The target is a DUF3263 domain-containing protein from Actinomycetes.

Target sequence: MLTPDDVAILDFEAAAPRSLGAKEEAIRRTLGLSPVRYYQRLNVLIDSADALAARPQLVRRLQRVRDQRSL

Starting binder sequence: MALTKAEKELKKILKKELPERTETADEFVDLVAQQREAGAKGKTRVEVEGDIVELEIKDGELKLKIKLGKNAKEALRQLIPQFVFSVGRKAQ

Modelled complex:
């Protein structure tokens, strides 16, 4: 089951600005996280079955982006 | 944690080019060092209009390739999410 913080992270990622500077500022302002903590949480979160069930299109897209960057 | 020369160099560059994000620079470099000590393996490369930052962890060592000019801020901003997002998946 997703925590409220997990849902907030997924919903933020879905609506986030494309500009990285704006995104980093919004992460800090809205979620209270540094960029490092945000992407760490996001990476763990998108491997969970609960996240896939709750936001399947977002999670699959993020997994594809991550896998394309992996060796 | 004792940082290598490469990690100290990375921290200096991040703080110089992104001075408004010094806490982020500290957190990022600590994560890089943690991944190196944990035996992670991988390469993250960012290129923005001729500016290059490449981090490679292999065999317990960090290698940096850095060529920065007018796009240094953007290249370094991209480096952080690309590295952090990739390494969490590879960790057990």
């Amino acid at each position: 089951m997703l925590t409220p913080d997990d849902v907030a992270i997924l919903d933020f990622e879905a609506a986030a600005p494309r500009s990285l500077g704006a995104k980093e500022e919004a992460i800090r302002r809205t979620l209270g996280l540094s960029p490092v903590r945000y992407y760490q949480r996001l990476n763990v979160l998108i491997d969970s079955a609960d996240a896939l069930a709750a936001r399947p299109q977002l999670v699959r897209r993020l997994q594809r982006v991550r896998d394309q960057r992996s060796l | 944690m004792a940082l290598t020369k490469a990690e100290k160099e990375l921290k200096k560059i991040l703080k110089k080019e992104l001075p408004e994000r010094t806490e982020t620079a500290d957190e990022f470099v600590d994560l890089v060092a943690q991944q190196r000590e944990a035996g992670a393996k991988g390469k993250t490369r960012v290129e923005v209009e001729g500016d290059i930052v490449e981090l490679e962890i292999k065999d317990g060592e960090l290698k940096l390739k850095i060529k920065l000019g007018k796009n240094a801020k953007e290249a370094l901003r991209q480096l952080i999410p690309q590295f952090v997002f990739s390494v969490g998946r590879k960790a057990q």

All structures and effects described here come from computational prediction rather than measurement, and real binding may differ.

## Design 1: P81W, V84W, G88N, K90Q

The replacements P81W, V84W, G88N and K90Q together give a large predicted loss. In the starting binder, Pro81 and Val84 on helix 3 lie against the target's Tyr39, with Val84 also meeting Val36 and Gln40. The binder's Gly88 grazes target Asn43, and its Lys90 has no lasting contact. The new design cannot be placed reliably on the target. The tryptophans may crowd a close-fitting surface, although no single replacement can be blamed.

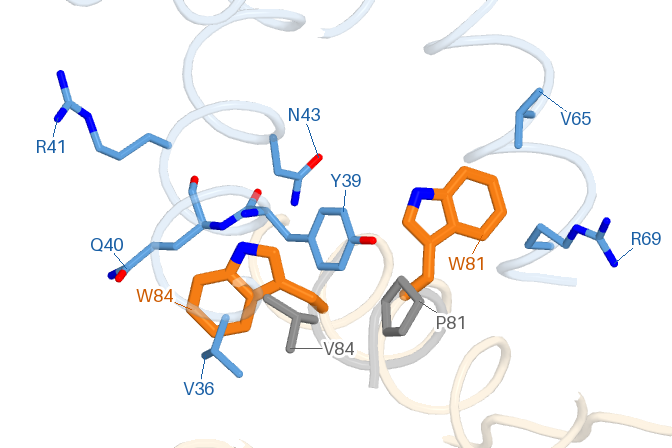
V84W and P81W near target Val36, Tyr39 and Gln40, with old side chains in gray, new ones in orange and target residues in blue. Each close-up shows one of several predicted models, with close polar atoms joined by dashes; the discussion ignores those that don't recur across predictions.

## Design 2: E27N

E27N alone is expected to hurt greatly. Glu27, on the binder's helix 2, hydrogen-bonds to the target's Ser34, rests against Val36 and forms a salt bridge with Arg37. With asparagine, no dependable binding arrangement emerges. This side chain can still make hydrogen bonds but is shorter and uncharged, which suggests that reach, negative charge or both matter here.

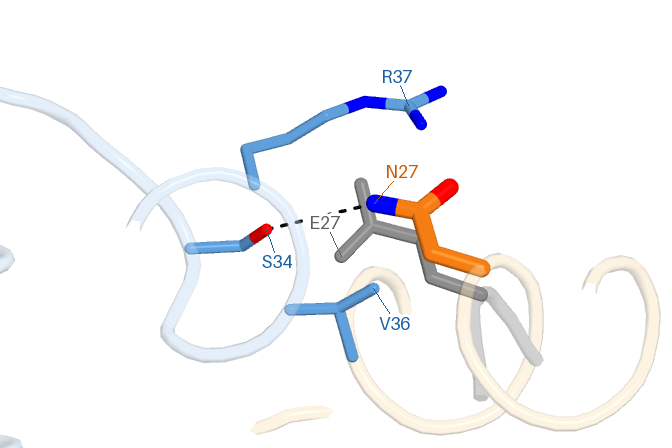
E27N beside target Ser34, Val36 and Arg37.

## Design 3: E27R, L31H, I80L, V84L

With E27R, L31H, I80L and V84L, predicted binding is sharply reduced, and the binder's position becomes uncertain. Arginine at binder position 27 would face the like-charged target Arg37, a plausible source of repulsion. The other replacements alter binder side chains that meet the target's Gln40 (Leu31), skim Val36 (Ile80) or sit against Val36, Tyr39 and Gln40 (Val84), and their effects cannot be separated.

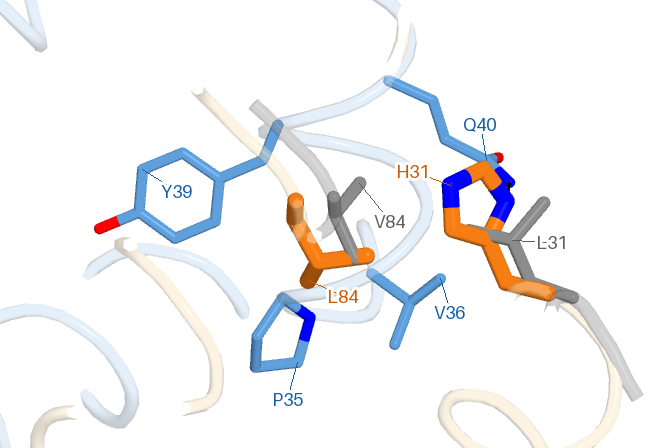
V84L and L31H near target Pro35, Val36, Tyr39 and Gln40.

## Design 4: L3E

L3E leaves predicted binding essentially unchanged. The position lies in a loop at the binder's N-terminus, where neither leucine nor glutamate keeps contact with the target, so the added charge has no evident partner. The starting binder remains the best design so far.

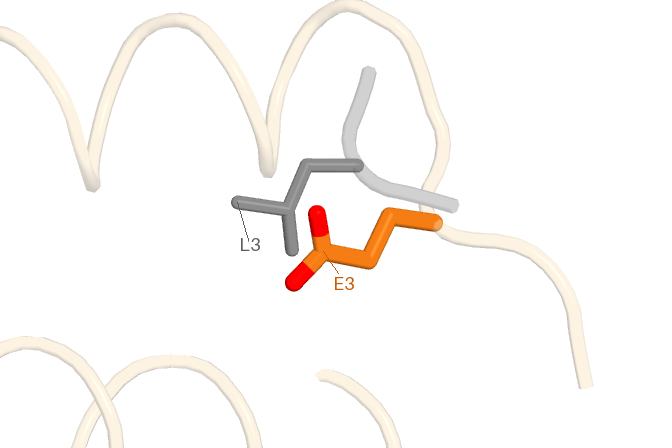
L3E, with no target residue close enough to be drawn.

## Design 5: R21F, E27W, L31I, P81F

The modelled interaction gets much weaker with R21F, E27W, L31I and P81F. The binder's loop residue Arg21 originally pairs with target Glu24, and its Glu27 with target Arg37; aromatic rings can sustain neither salt bridge. Side chains also change opposite the target's Gln40 and Tyr39, at binder positions 31 and 81. No trustworthy complex results, so the lost charge pairs are only a possible explanation.

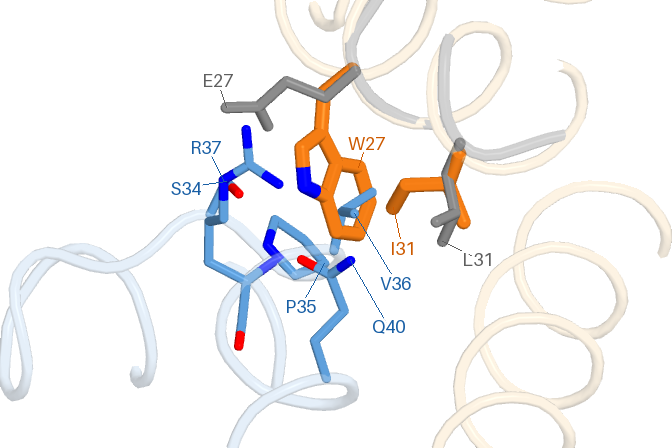
E27W and L31I laid onto the earlier design's pose, near target Ser34, Val36, Arg37 and Gln40.

## Design 6: R21M, F28A, F85K, S86M

Combining R21M, F28A, F85K and S86M is predicted to impair binding severely, leaving no well-defined complex. The binder's Phe85, on helix 3, normally nestles among the target's Leu42, Asn43, Ile46, Leu62 and Arg66. Lysine would bring a positive charge into this largely hydrophobic site, next to an arginine. That is a likely cost, but the binder also gives up Arg21's salt bridge and changes Phe28 and Ser86, both at the fringe of the interface.

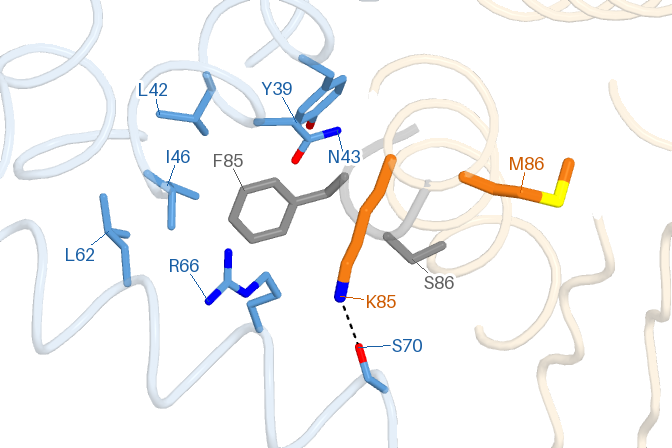
F85K and S86M near target Leu42, Asn43, Ile46, Leu62 and Arg66.

## Design 7: E27D, R77F, Q78F, P81N

A large predicted loss follows E27D, R77F, Q78F and P81N. On the starting binder's helix 3, Arg77 brushes the target's Leu20, Gly21 and Glu24, Gln78 lies against Leu20, and Pro81 against Tyr39. Aspartate retains the charge at binder position 27 but may be too short to reach target Ser34 and Arg37. The new contacts cannot be modelled reliably, and the accompanying replacements leave that idea untested.

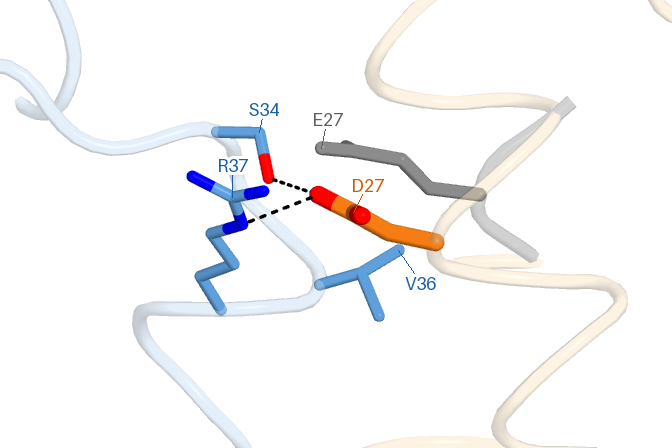
E27D beside target Ser34, Val36 and Arg37.

## Design 8: F28E, G42I, Q78E, S86R

F28E, G42I, Q78E and S86R are together expected to hurt badly, and the binder finds no settled position. The replacements put negative charges near the target's hydrophobic Val36 (binder position 28) and Leu20 (position 78), and a positive charge near its Arg66 (position 86). Any of these could be unfavorable. Isoleucine also adds bulk to the binder's strand 1, where Gly42 only grazed target Leu71.

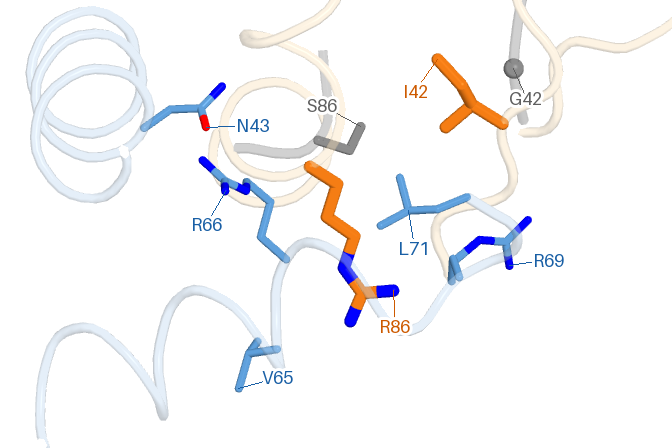
S86R and G42I near target Asn43, Arg66, Arg69 and Leu71.

## Design 9: T4S

With T4S, the modelled interaction stays about the same. The replacement removes a methyl group from the binder's N-terminal loop, and neither residue engages the target persistently. It is not carried forward.

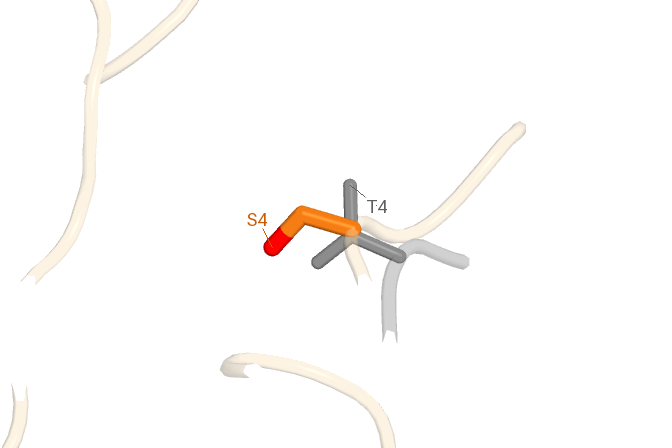
T4S, with no target residue near enough to appear.

## Design 10: E27Y, F28Y, E74D, F85H

Predicted binding falls steeply with E27Y, F28Y, E74D and F85H. The binder loses both the carboxylate that pairs with target Arg37 and the phenyl ring lodged beside target Leu42, Ile46 and Leu62. Its Phe28 and Glu74 had only glancing contacts, with target Val36 and Leu20 respectively. Disturbing both helices at once may explain why no credible arrangement is found.

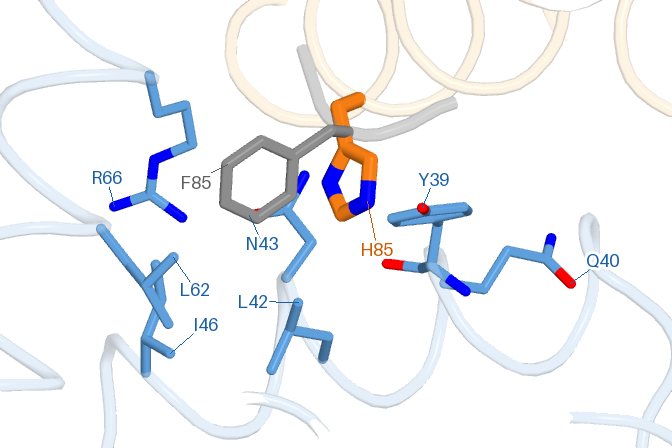
F85H laid onto the earlier design's pose, among target Leu42, Asn43, Ile46, Leu62 and Arg66.

## Design 11: F85H

On its own, F85H is predicted to impair binding, though less than the preceding combination. The binder's His85 keeps contact with the target's Arg66 but loses Leu42, Ile46, Leu62 and Asn43, including the backbone hydrogen bond. The smaller, more polar ring probably suits this hydrophobic site poorly.

The binder also shifts. Its Glu23 gains a salt bridge with target Arg28, and its Phe28 and Arg77 settle against target Val36 and Leu20. These contacts apparently do not compensate, particularly as binder Glu27 loses its salt bridge to Arg37 and binder Leu31 leaves Gln40.

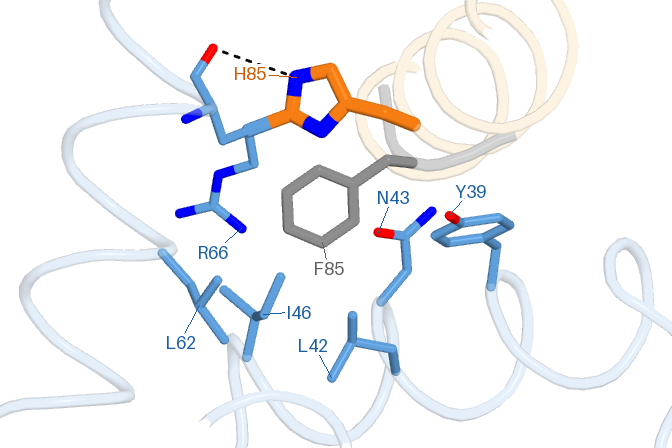
F85H with target Tyr39, Leu42, Asn43, Ile46, Leu62 and Arg66.

## Design 12: E27K

The single replacement E27K produces a large predicted loss. A positive side chain takes the place of the binder glutamate that engaged target Ser34 and Arg37, and the complex is no longer modelled convincingly. Repulsion may contribute, but neutral asparagine also fared very poorly, so loss of the glutamate's interactions is the simpler inference.

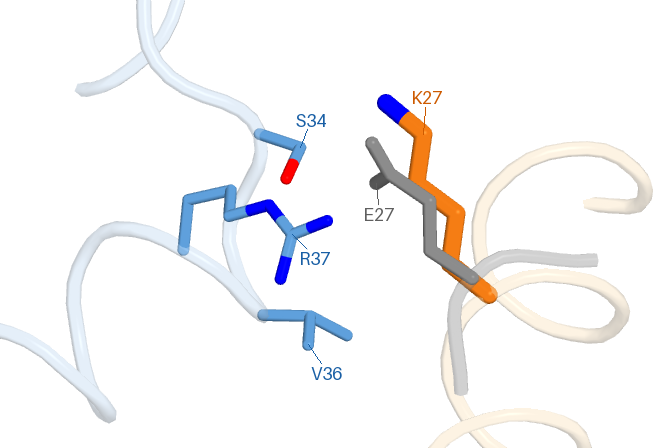
E27K beside target Ser34, Val36 and Arg37.

## Design 13: R21Q, K65R, P81A, S86A

With R21Q, K65R, P81A and S86A, predicted binding is greatly improved. This becomes the best design so far, and all four replacements are carried forward. The binder's Gln21 hydrogen-bonds to target Glu24 in place of the former salt bridge. Its Ala81 keeps the contact with Tyr39, while Ala86 rests against target Arg69, where serine had only skimmed Asn43 and Arg66. Binder position 65, on strand 3, stays out of contact.

Elsewhere, the binder's Arg77 closes onto the target's Leu20 and Gly21, and its Leu31 leaves Gln40. Alanine favors helices more than proline or serine does, so a more regular helix 3 may underlie the gain, but no replacement is tested separately.

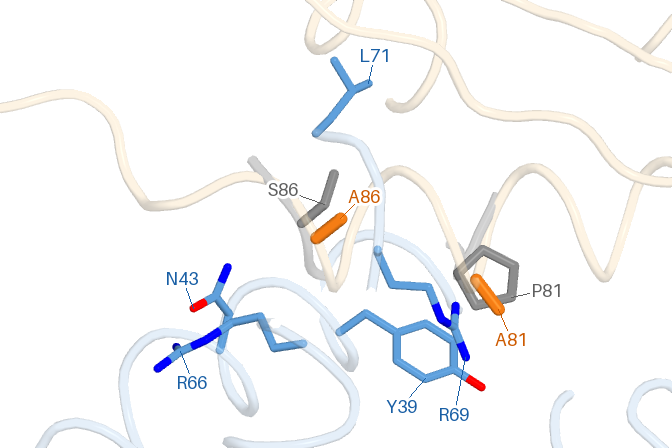
S86A and P81A near target Tyr39, Asn43, Arg66 and Arg69.

## Design 14: G42E

G42E is expected to help, and it is kept in the new best design so far. Gly42, on the binder's strand 1, had no stable contact with the target, whereas glutamate reaches Arg69 and forms a salt bridge. The gain probably comes from this charge pair, which extends the interface beyond the binder's helices.

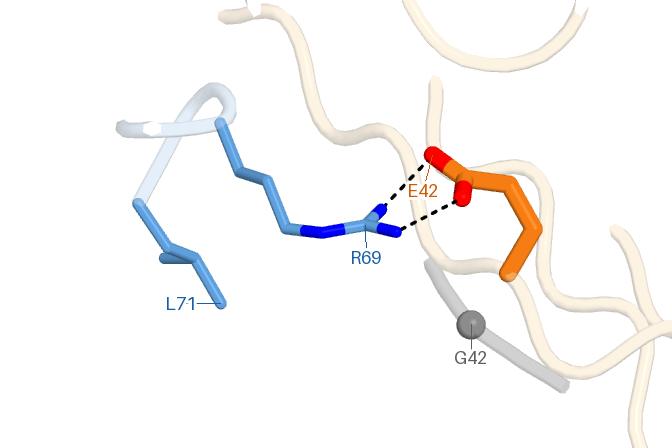
G42E near target Arg69 and Leu71.

## Design 15: V84I

The modelled interaction gets far weaker with V84I. Isoleucine meets the same target residues as valine, namely Val36, Tyr39 and Gln40, but the neighboring binder Phe85 loses a contact with Tyr39 that it makes in the best design so far. The contacts alone hardly explain so large an effect. A tight fit with no room for another carbon would be consistent with it, and with the earlier designs carrying leucine or tryptophan here.

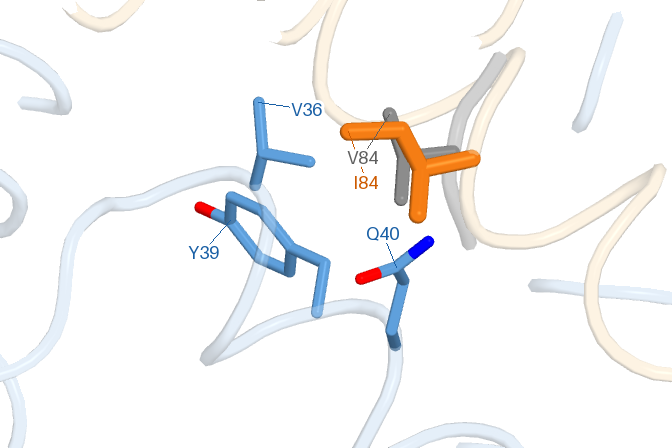
V84I against target Val36, Tyr39 and Gln40.

## Design 16: F28Y

F28Y brings a predicted loss. On the binder's helix 2, tyrosine makes fuller contact with target Val36 than phenylalanine did, so the contacts do not account for the outcome. The added hydroxyl may be poorly accommodated in nonpolar surroundings.

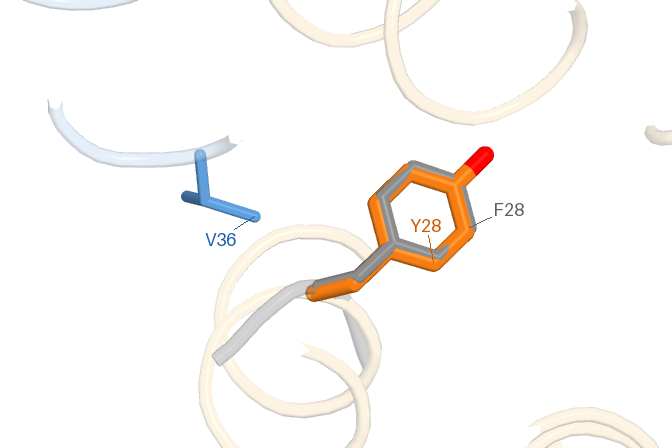
F28Y beside target Val36.

## Design 17: E27W

E27W is predicted to weaken binding drastically, leaving the binder without a reliable placement. Tryptophan offers a broad surface to the target's Val36 but has no carboxylate for Ser34 and Arg37. The dependence on binder Glu27 thus appears to persist after the gains made elsewhere.

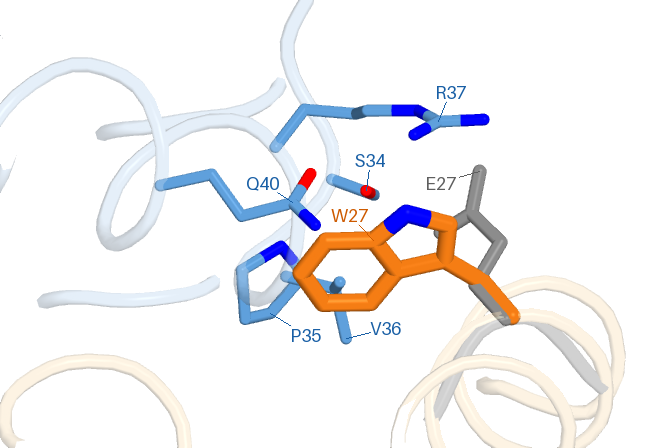
E27W laid onto the earlier design's pose, near target Ser34, Pro35, Val36 and Arg37.

## Design 18: Q21F, E42K, R77K, R89Q

Together, Q21F, E42K, R77K and R89Q greatly reduce predicted binding. The binder's Phe21 loses the hydrogen bond to target Glu24, and its Lys42 loses the salt bridge to Arg69, only brushing Ser70. Binder Lys77 still touches Glu24 but lacks the arginine's salt bridge and its contacts with target Leu20 and Gly21.

In the binder's C-terminal loop, Gln89 removes a positive charge near target Arg66 and meets Val44, but gives up a backbone hydrogen bond to Asn43. The combined loss of polar interactions probably outweighs any relief from repulsion.

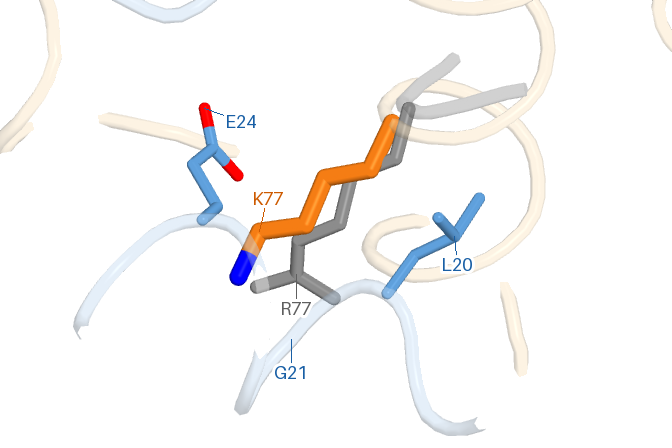
R77K near target Leu20, Gly21 and Glu24.

## Design 19: F28V, K43Q, E74Y, K90A

The set F28V, K43Q, E74Y and K90A is expected to hurt substantially. The binder's Tyr74 lies more fully against target Leu20 than glutamate did, and its Val28 still skims Val36. Binder position 43 loses a faint contact with Arg69, and position 90 remains unengaged. Elsewhere, binder Thr24 comes away from target Pro35. These modest changes explain the result poorly, although removing the ring at position 28 might unsettle helix 2.

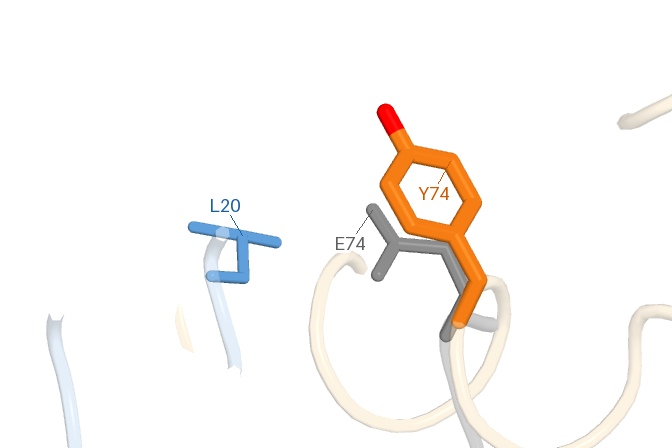
E74Y beside target Leu20.

## The resulting binder

The best design overall is design 14, which carries R21Q, G42E, K65R, P81A and S86A. Its interface is modelled with confidence, and its predicted binding is much stronger than that of the starting binder.

Final binder sequence: MALTKAEKELKKILKKELPEQTETADEFVDLVAQQREAGAKEKTRVEVEGDIVELEIKDGELKLRIKLGKNAKEALRQLIAQFVFAVGRKAQ

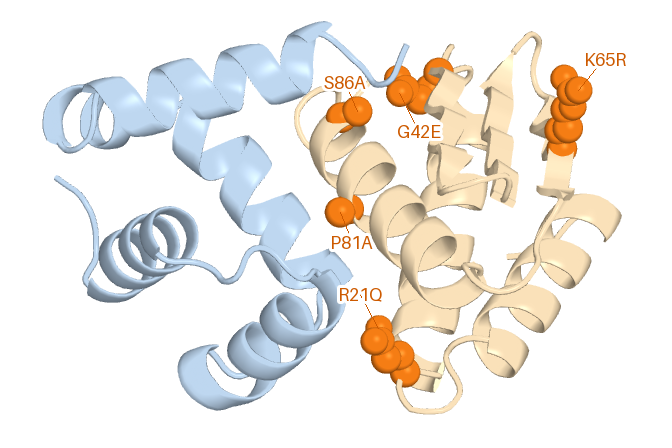
The whole final complex, with the target in pale blue, the binder in pale orange and side chains that differ from the start as orange spheres.

## What the target wants from a binder

The predictions favor a closely fitted helix 3. Phenylalanine at binder position 85 occupies the site lined by the target's Tyr39, Leu42, Ile46, Leu62, Val65 and Arg66, with a backbone hydrogen bond to Asn43. Valine at position 84 fits against target Val36, Tyr39 and Gln40. Alanines at binder positions 81 and 86 accompany the largest gain, though their individual contributions are unknown.

Around this core, the predictions favor binder glutamates at position 27, facing target Ser34 and Arg37, and at position 42, facing Arg69. The binder's Gln21 and Arg77 provide polar partners for target Glu24, while its Arg77 and Gln78 cover Leu20 and its Thr24 meets Pro35. Binder Arg89 adds a backbone hydrogen bond to target Asn43, despite lying near Arg66.

The changes to avoid, according to the predictions, are replacing the binder's Glu27, enlarging Val84, putting a polar residue at position 85 and substituting Phe28. The replacements tried at binder positions 3 and 4 make no appreciable difference, and added contact alone does not ensure a predicted gain.